The binder covered a largely hydrophobic patch on bacterial redox-active disulfide protein 2, formed by a short helix and its neighbouring loops. Nothing was measured in a laboratory: all structures were predicted, and each outcome was judged computationally from the modelled interface.

Target sequence: MIQVKILGTGCAKCNQLADAVKALIAADSIVAEVEKVEDIQKIMSYNVLSTPALVVDGEVRASGRVPSADELRSLLSPKAKGCCCKGSSGSSCC

Starting sequence of the 88-residue minibinder: SFREYMVRRLMMRILKLLLKGPKSEREYEEIRRLVREFIRYASRRYLEDLLDMLKLFMKYYKKRSERMFRFVEEIYRRVERAAERKPQ

Predicted starting complex, target first:
């Protein structure tokens, strides 16, 4: 289950992000929980400089903007950062 | 860029001090100093980002501390005026 947090007030961009995330979860049948975080103490714990911010499983994936639906689909995926070996050129994994 | 790095560091420091809450007149003045520096170097977009964060602090302090609410309101007005003077 994916934990999604949307940091910010009920401003227009914050609402747009919340609506887009919920729509995508429903459309793609993603197993996720969505929480709005409006408390400045909690928001500041993520060290963001702008709102709205999208947090997925404790990681800030976007801030200060509303990503496109295609980008949100990617951002809600549990991506491996510094991914291990792939068939692509050049970089060693791990 | 170095300017962008410095501006982001100033902004984070201002926000953290506002969250901690100044405990003395010296600490209030330190926040004012950092805000003056931020205004000097920040583009309009960074000033507008700070305004958005300051609104969250005003909401937070409104029912918790009248002094902090008024102080954040003072900072908000200074940043707002500065943003109006800067090009996009």

The binder's first helix lay across target Q41, M44, N47 and L49, while its third helix met target T9, E38, I40, Q41, L49 and S50. Each variant was made from the current lead, initially the starting design. Throughout, mutated residues belong to the binder and their contact partners to the target.

## Variant 1

M11Y and L15E replaced first-helix residues that rested on target L49 and M44, respectively. The predicted consequence was greatly weakened binding. No reliable pose emerged, but placing a charged glutamate against methionine was plausibly costly.

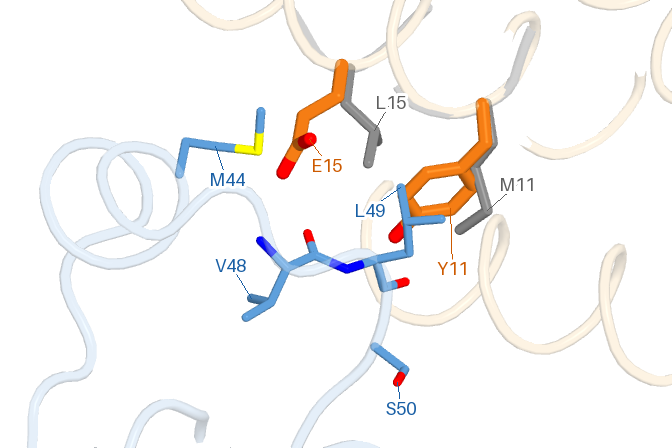
L15E and M11Y overlaid on the earlier pose near target M44 and L49, with old side chains gray, new ones orange and target residues blue. Dashes in these pictures mark polar contacts in a single prediction; some don't hold up in repeat predictions, and the text doesn't count them.

## Variant 2

L15G, L19Y, F57N and K59N altered both contacting helices. Both leucines had touched target M44, with L19 also reaching Q41, while F57 lay on I40 and K59 formed a salt bridge with E38. The variant was predicted to bind far worse and could not be placed confidently. Glycine and asparagine probably removed too much nonpolar surface opposite target M44 and I40.

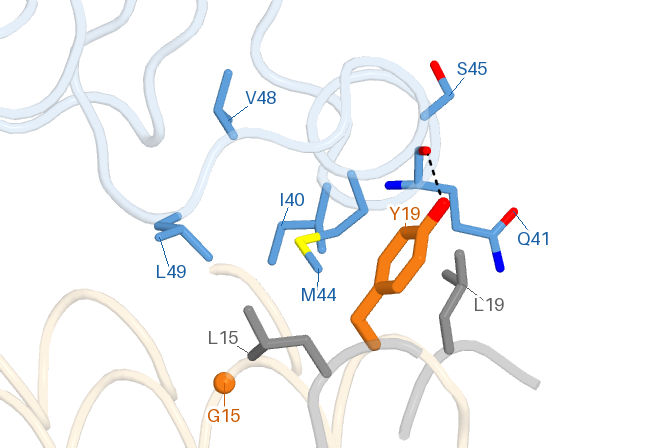
L19Y and L15G near target I40, Q41, M44 and L49.

## Variant 3

D49N, L56K and F57W changed the aspartate against target S50, the leucine against T9 and I40, and the phenylalanine against I40. Following these mutations, the binder was expected to bind much more weakly. Its pose was uncertain, although burying a lysine beside target I40 was a likely liability.

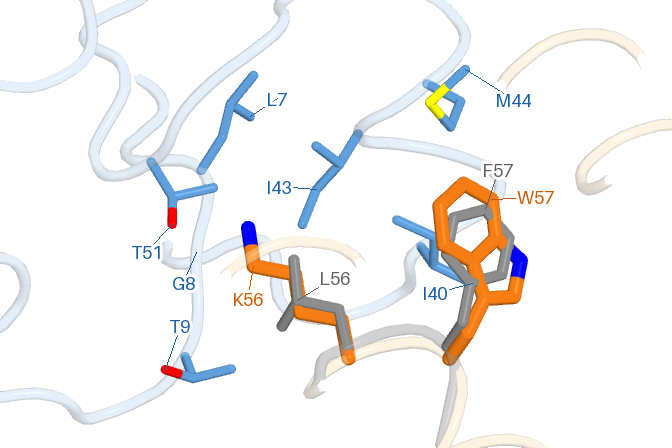
L56K and F57W overlaid on the earlier pose near target T9, I40 and M44.

## Variant 4

L19F and L56T replaced one leucine touching target Q41 and M44 and another touching T9 and I40. Predicted binding trailed that of the current lead. Both positions kept their partners and F19 also reached I40, but binder Y60 lost its hydrogen bond to target Q41. The smaller, more polar threonine may have covered I40 less well, though its effect was not isolated.

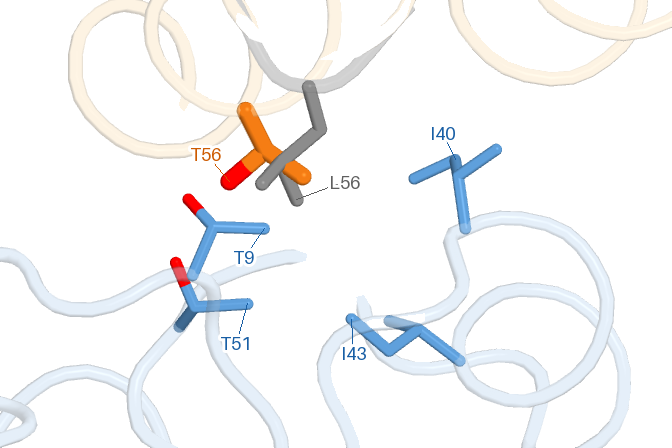
L56T beside target T9, I40, I43 and T51.

## Variant 5

D49F, L56Q and Y60M affected the third helix, where D49 met target S50, L56 met T9 and I40, and Y60 lay against I40 and hydrogen-bonded to Q41. The computed result was a severe loss of binding, with no dependable pose. A polar amide at position 56 and removal of the tyrosine hydroxyl could each have contributed.

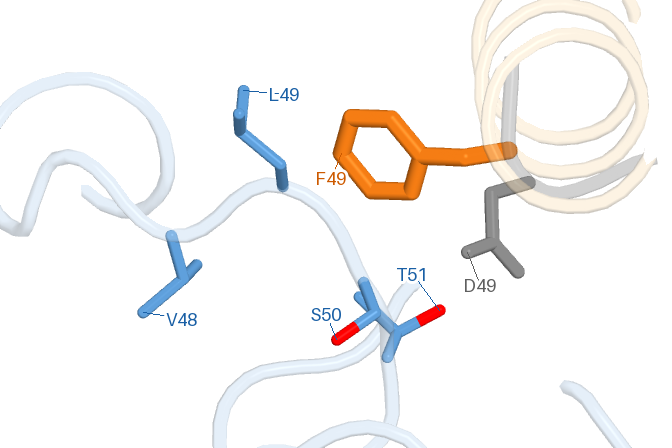
D49F beside target V48, L49, S50 and T51.

## Variant 6

L19F, D49F, L56M and K59D changed the residues facing target Q41 and M44, S50, T9 and I40, and E38, respectively. This variant was modelled as binding far worse. Its placement was unresolved, but turning a lysine into aspartate may have replaced attraction to target E38 with repulsion.

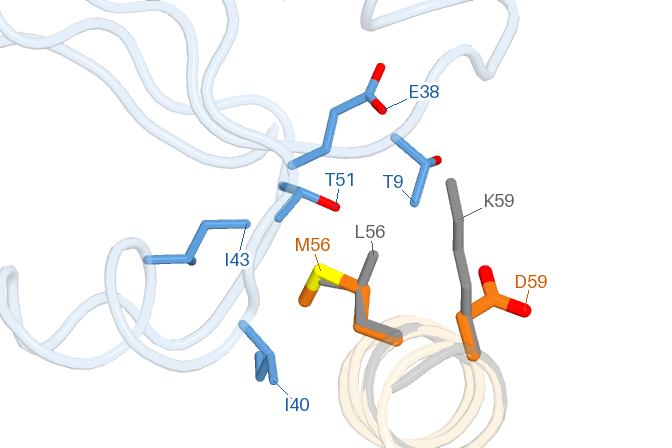
L56M and K59D overlaid on the earlier pose near target T9, E38 and I40.

## Variant 7

R8F, M12I and Y60N replaced the arginine on target L49, the methionine on N47 and L49, and the tyrosine on I40 and Q41. After these changes, predicted binding was much weaker, and no trustworthy pose remained. Branched isoleucine and short asparagine perhaps lacked the reach of their predecessors.

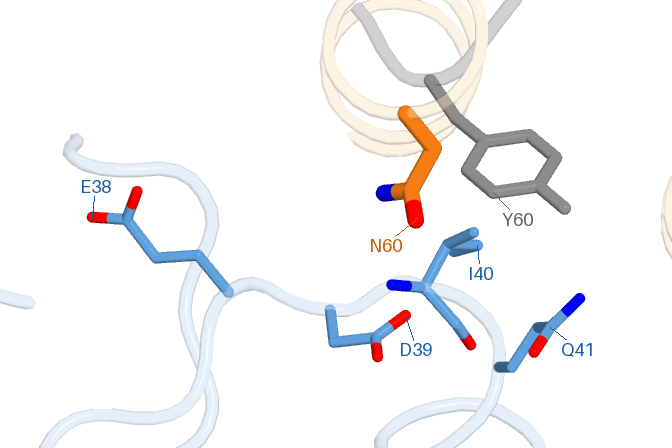
Y60N near target E38, D39, I40 and Q41.

## Variant 8

L15E, K16R, L56I and Y60R came together. L15 had rested on target M44, K16 had grazed M44 and N47, L56 had met T9 and I40, and Y60 had met I40 and Q41. Computed binding fell far behind that of the current lead, without a settled pose. As in variant 1, glutamate opposite target M44 was one possible cause.

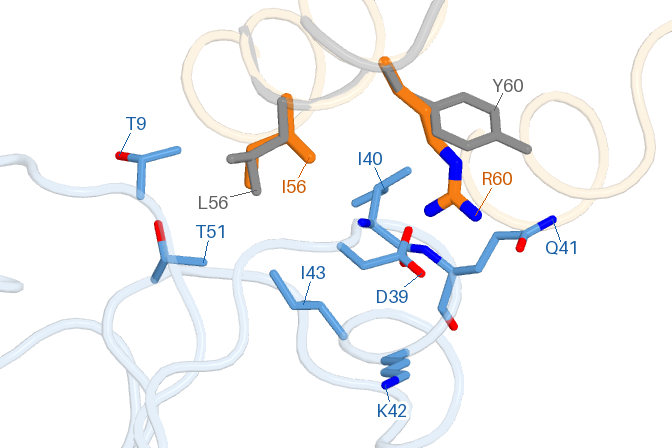
L56I and Y60R overlaid on the earlier pose near target T9, I40 and Q41.

## Variant 9

M11S and L15M changed the side chains lying on target L49 and M44, respectively. The predicted effect was roughly preserved binding, and the starting design remained the lead. S11 only brushed L49, but M15 spanned M44 and L49, and binder F57 gained contact with M44. These gains may have offset the shortening at position 11.

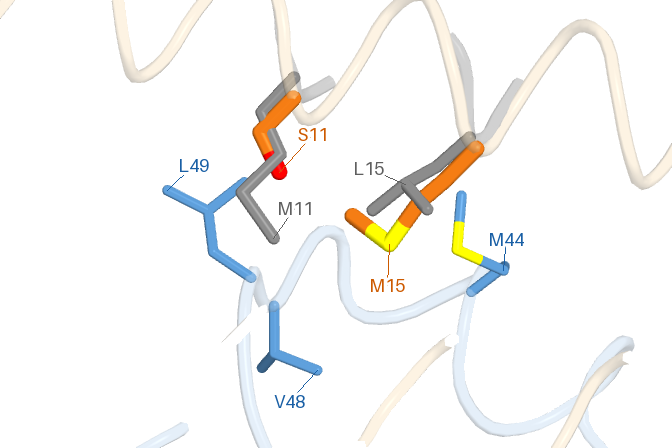
L15M and M11S beside target M44, V48 and L49.

## Variant 10

R8K, L15N and K16A replaced the arginine on target L49, the leucine on M44 and the lysine skimming M44 and N47. The variant was predicted to bind worse. K8 kept L49, and N15 kept M44 while hydrogen-bonding to the L49 backbone. A16 scarcely reached M44, and binder M12 lost target N47. The new hydrogen bond apparently did not repay the loss of nonpolar packing.

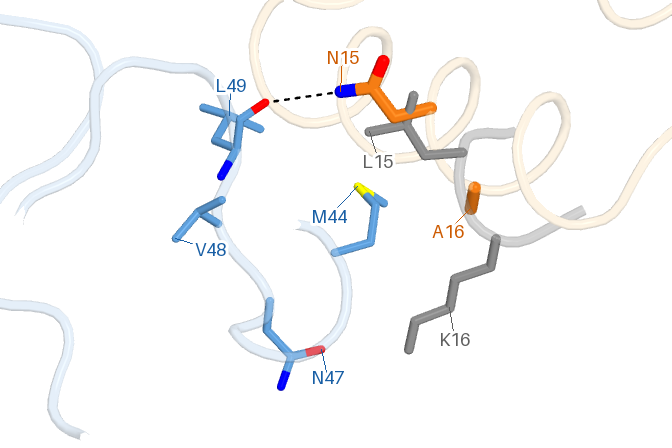
L15N and K16A near target M44, N47 and L49.

## Variant 11

M53F and L56I altered the methionine against target L49 and S50 and the leucine against T9 and I40. Following these mutations, the binder was predicted to bind more strongly, and it became the current lead. F53 retained both partners and added I40, I43, V48 and T51. I56 kept T9 and I40, while binder Y60 ceased to pack against Q41. The aromatic ring probably filled space between the target's helix and loop, although the two mutations were not separated.

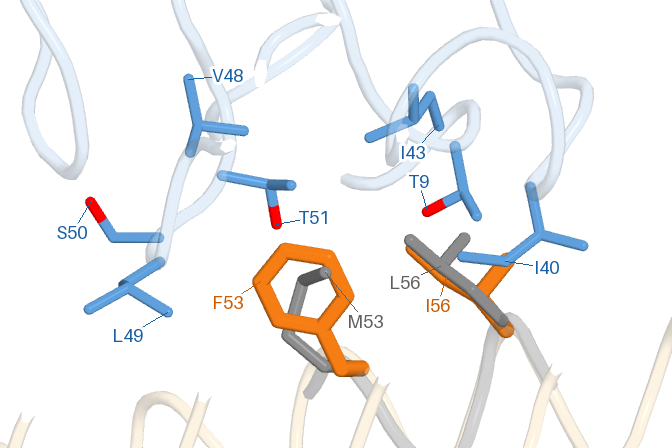
M53F and L56I among target T9, I40, I43, V48, L49, S50 and T51.

## Variant 12

F2P, M11Q, L15M and K16L all lay in the first helix. F2 had no stable partner, M11 met target L49, L15 met M44, and K16 lightly touched M44 and N47. Predicted binding surpassed that of the current lead, and all four were carried forward. Q11 lay against L49 and hydrogen-bonded to its backbone, M15 spanned M44 and L49, and L16 settled on M44. P2 made no lasting contact, and binder Y60 lost its hydrogen bond to Q41. The gain plausibly came from combining a backbone hydrogen bond with fuller hydrophobic cover of M44.

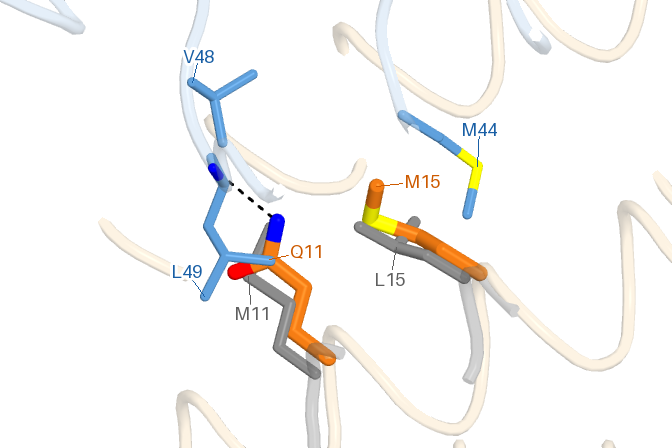
L15M and M11Q beside target M44, V48 and L49.

## Variant 13

R8E, I56L and Y60H replaced the arginine on target L49, the isoleucine now on T9, I40 and I43, and the tyrosine on I40. The modelled consequence was essentially unchanged binding, so none was adopted. E8 and H60 kept their partners, but L56 did not reach I43, and binder M15 lost L49. Small opposing effects may have cancelled.

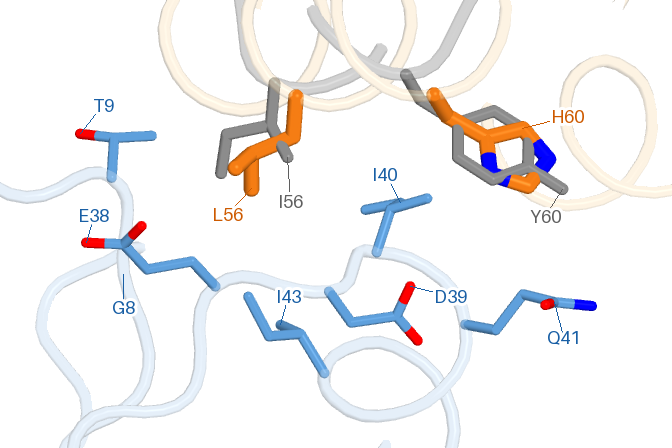
I56L and Y60H near target T9, I40, Q41 and I43.

## Variant 14

L16F and Y60T changed residues resting on target M44 and I40, respectively. The variant was expected to bind worse. T60 still met I40, but F16 hardly touched M44, and binder M15 lost L49. The bulkier ring may have fitted beside M44 less readily than leucine, and threonine may have covered less of I40.

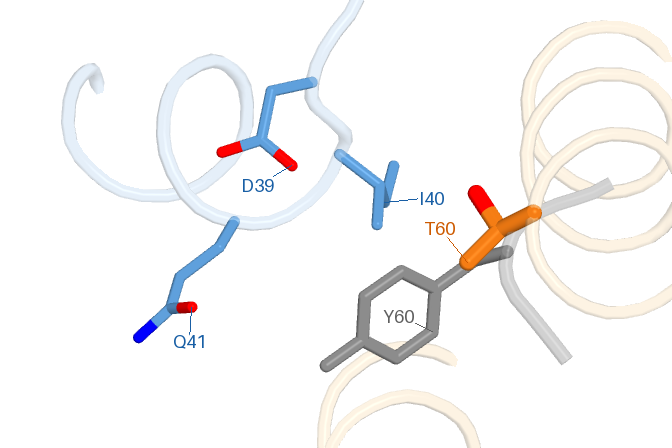
Y60T beside target D39, I40 and Q41.

## Variant 15

D52T, F53V, F57Y and Y60F were all in the third helix. D52 had grazed target T51, F53 had bridged the target's helix and loop, F57 had met I40 and M44, and Y60 had met I40. With these mutations, computed binding was much weaker and the pose indeterminate. Valine was probably too short to fill the space occupied by F53.

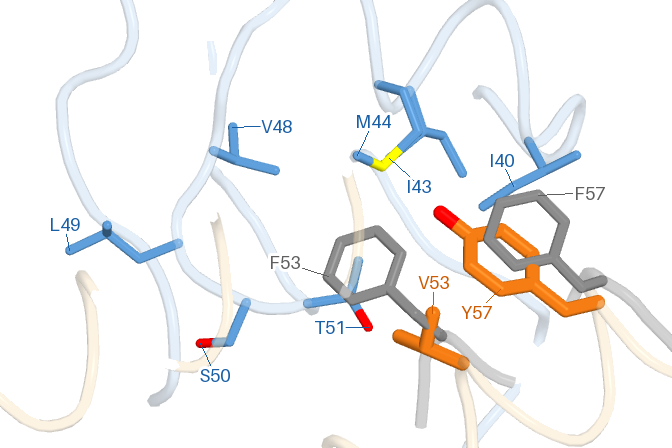
F53V and F57Y near target I40, I43, M44 and V48.

## Variant 16

R8E, Y60H and K62R replaced the arginine on target L49, the tyrosine on I40 and a lysine with no regular partner. Predicted binding exceeded that of the current lead, and all three were retained. E8 and H60 kept their contacts, R62 gained none, and binder M15 lost L49, so the contacts did not explain the gain. The comparison with variant 13 pointed to keeping I56, adding R62, or both.

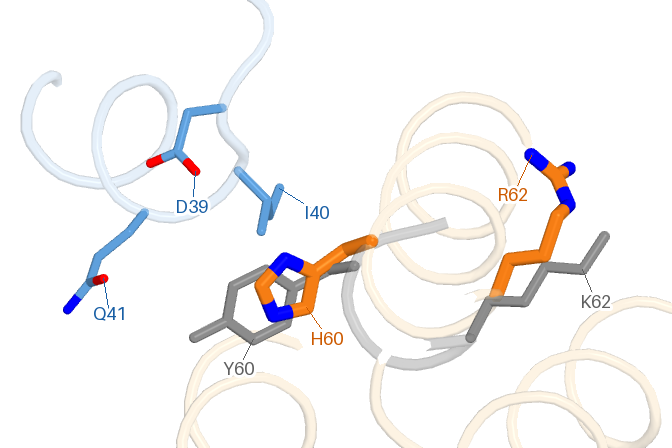
Y60H and K62R with target D39, I40 and Q41.

## Variant 17

L16I, L19A, F53L and K59M changed the leucine on target M44, the leucine on Q41 and M44, the ring between helix and loop, and a lysine now only brushing T9 and E38. The predicted result was sharply weakened binding, with no credible pose. Smaller side chains at positions 19 and 53 likely left the hydrophobic patch underpacked.

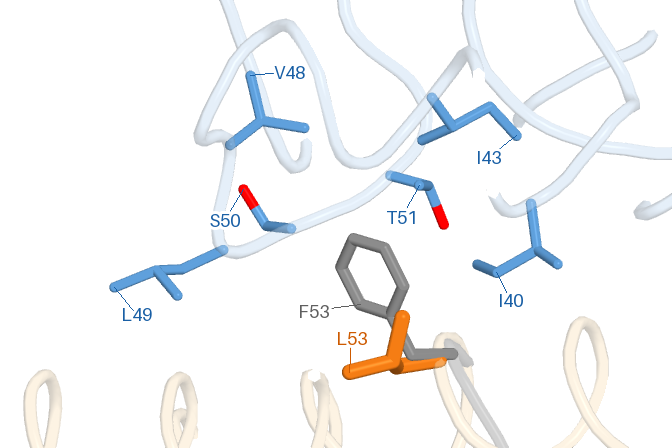
F53L overlaid on the earlier pose near target I40, I43, V48 and T51.

## Variant 18

Q11M, D49Q, F57L and K59R replaced the glutamine bonded to the target L49 backbone, the aspartate on S50, the phenylalanine on I40 and M44, and the lysine near T9 and E38. The variant was predicted to bind far worse and could not be positioned reliably. Methionine could not supply the glutamine's hydrogen bond, which may have compounded the loss of the ring at position 57.

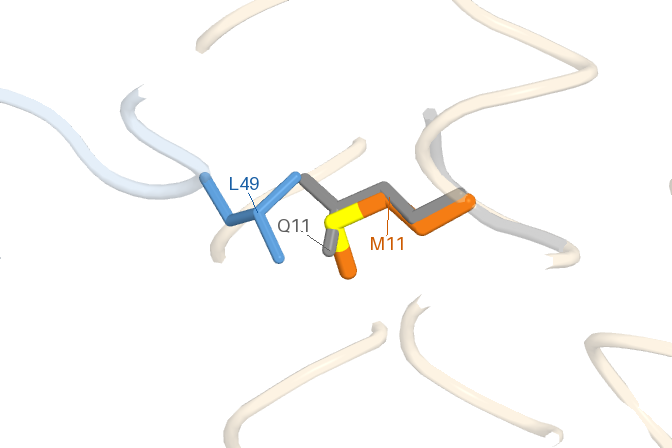
Q11M overlaid on the earlier pose beside target L49.

## Variant 19

E8I, F53M and F57I changed the glutamate on target L49, the ring spanning helix and loop, and the ring on I40 and M44. After these mutations, the binder was expected to bind much more weakly, and its pose was unclear. Methionine had been tolerated at position 53 in the starting design alongside F57, suggesting that losing both rings together was especially damaging.

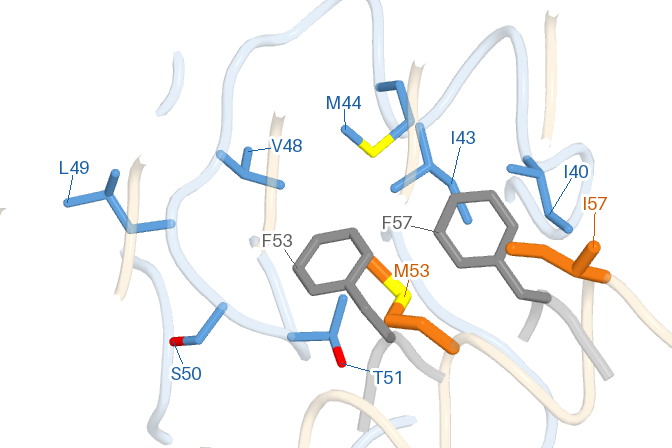
F53M and F57I near target I40, I43, M44 and L49.

## The resulting design

The best design overall was variant 16, which was predicted to bind far better than the starting design, with a confidently modelled interface. It carried F2P, R8E, M11Q, L15M, K16L, M53F, L56I, Y60H and K62R.

Final sequence: SPREYMVERLQMRIMLLLLKGPKSEREYEEIRRLVREFIRYASRRYLEDLLDFLKIFMKHYRKRSERMFRFVEEIYRRVERAAERKPQ

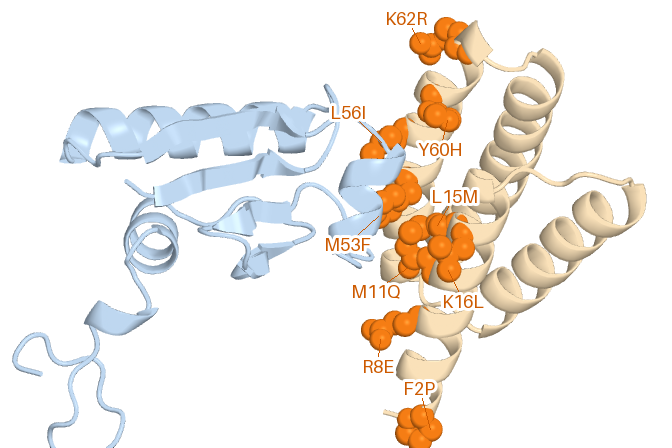
The final complex, with the target pale blue, the binder pale orange and side chains that differ from the start as orange spheres.

Because mutations always came in groups, the preferences at single positions remained inferences. On the binder's third helix, the predictions favored a hydrophobic cluster around target I40: F53 between the target's helix and loop, I56 against T9, I40 and I43, and F57 across I40 and M44. On the first helix, they favored nonaromatic hydrophobic residues (M15, L16 and L19) around target M44, with M12 against target L49 and Q11 hydrogen-bonded to that residue's backbone. The edges were more permissive, accepting arginine or glutamate at binder position 8 and tyrosine or histidine at 60, and neither the initial salt bridge to target E38 nor the hydrogen bond to Q41 persisted. The predictions disfavored designs with charged or polar side chains at binder positions 15 and 56, smaller replacements for the phenylalanines at 53 and 57, or an acidic residue facing target E38.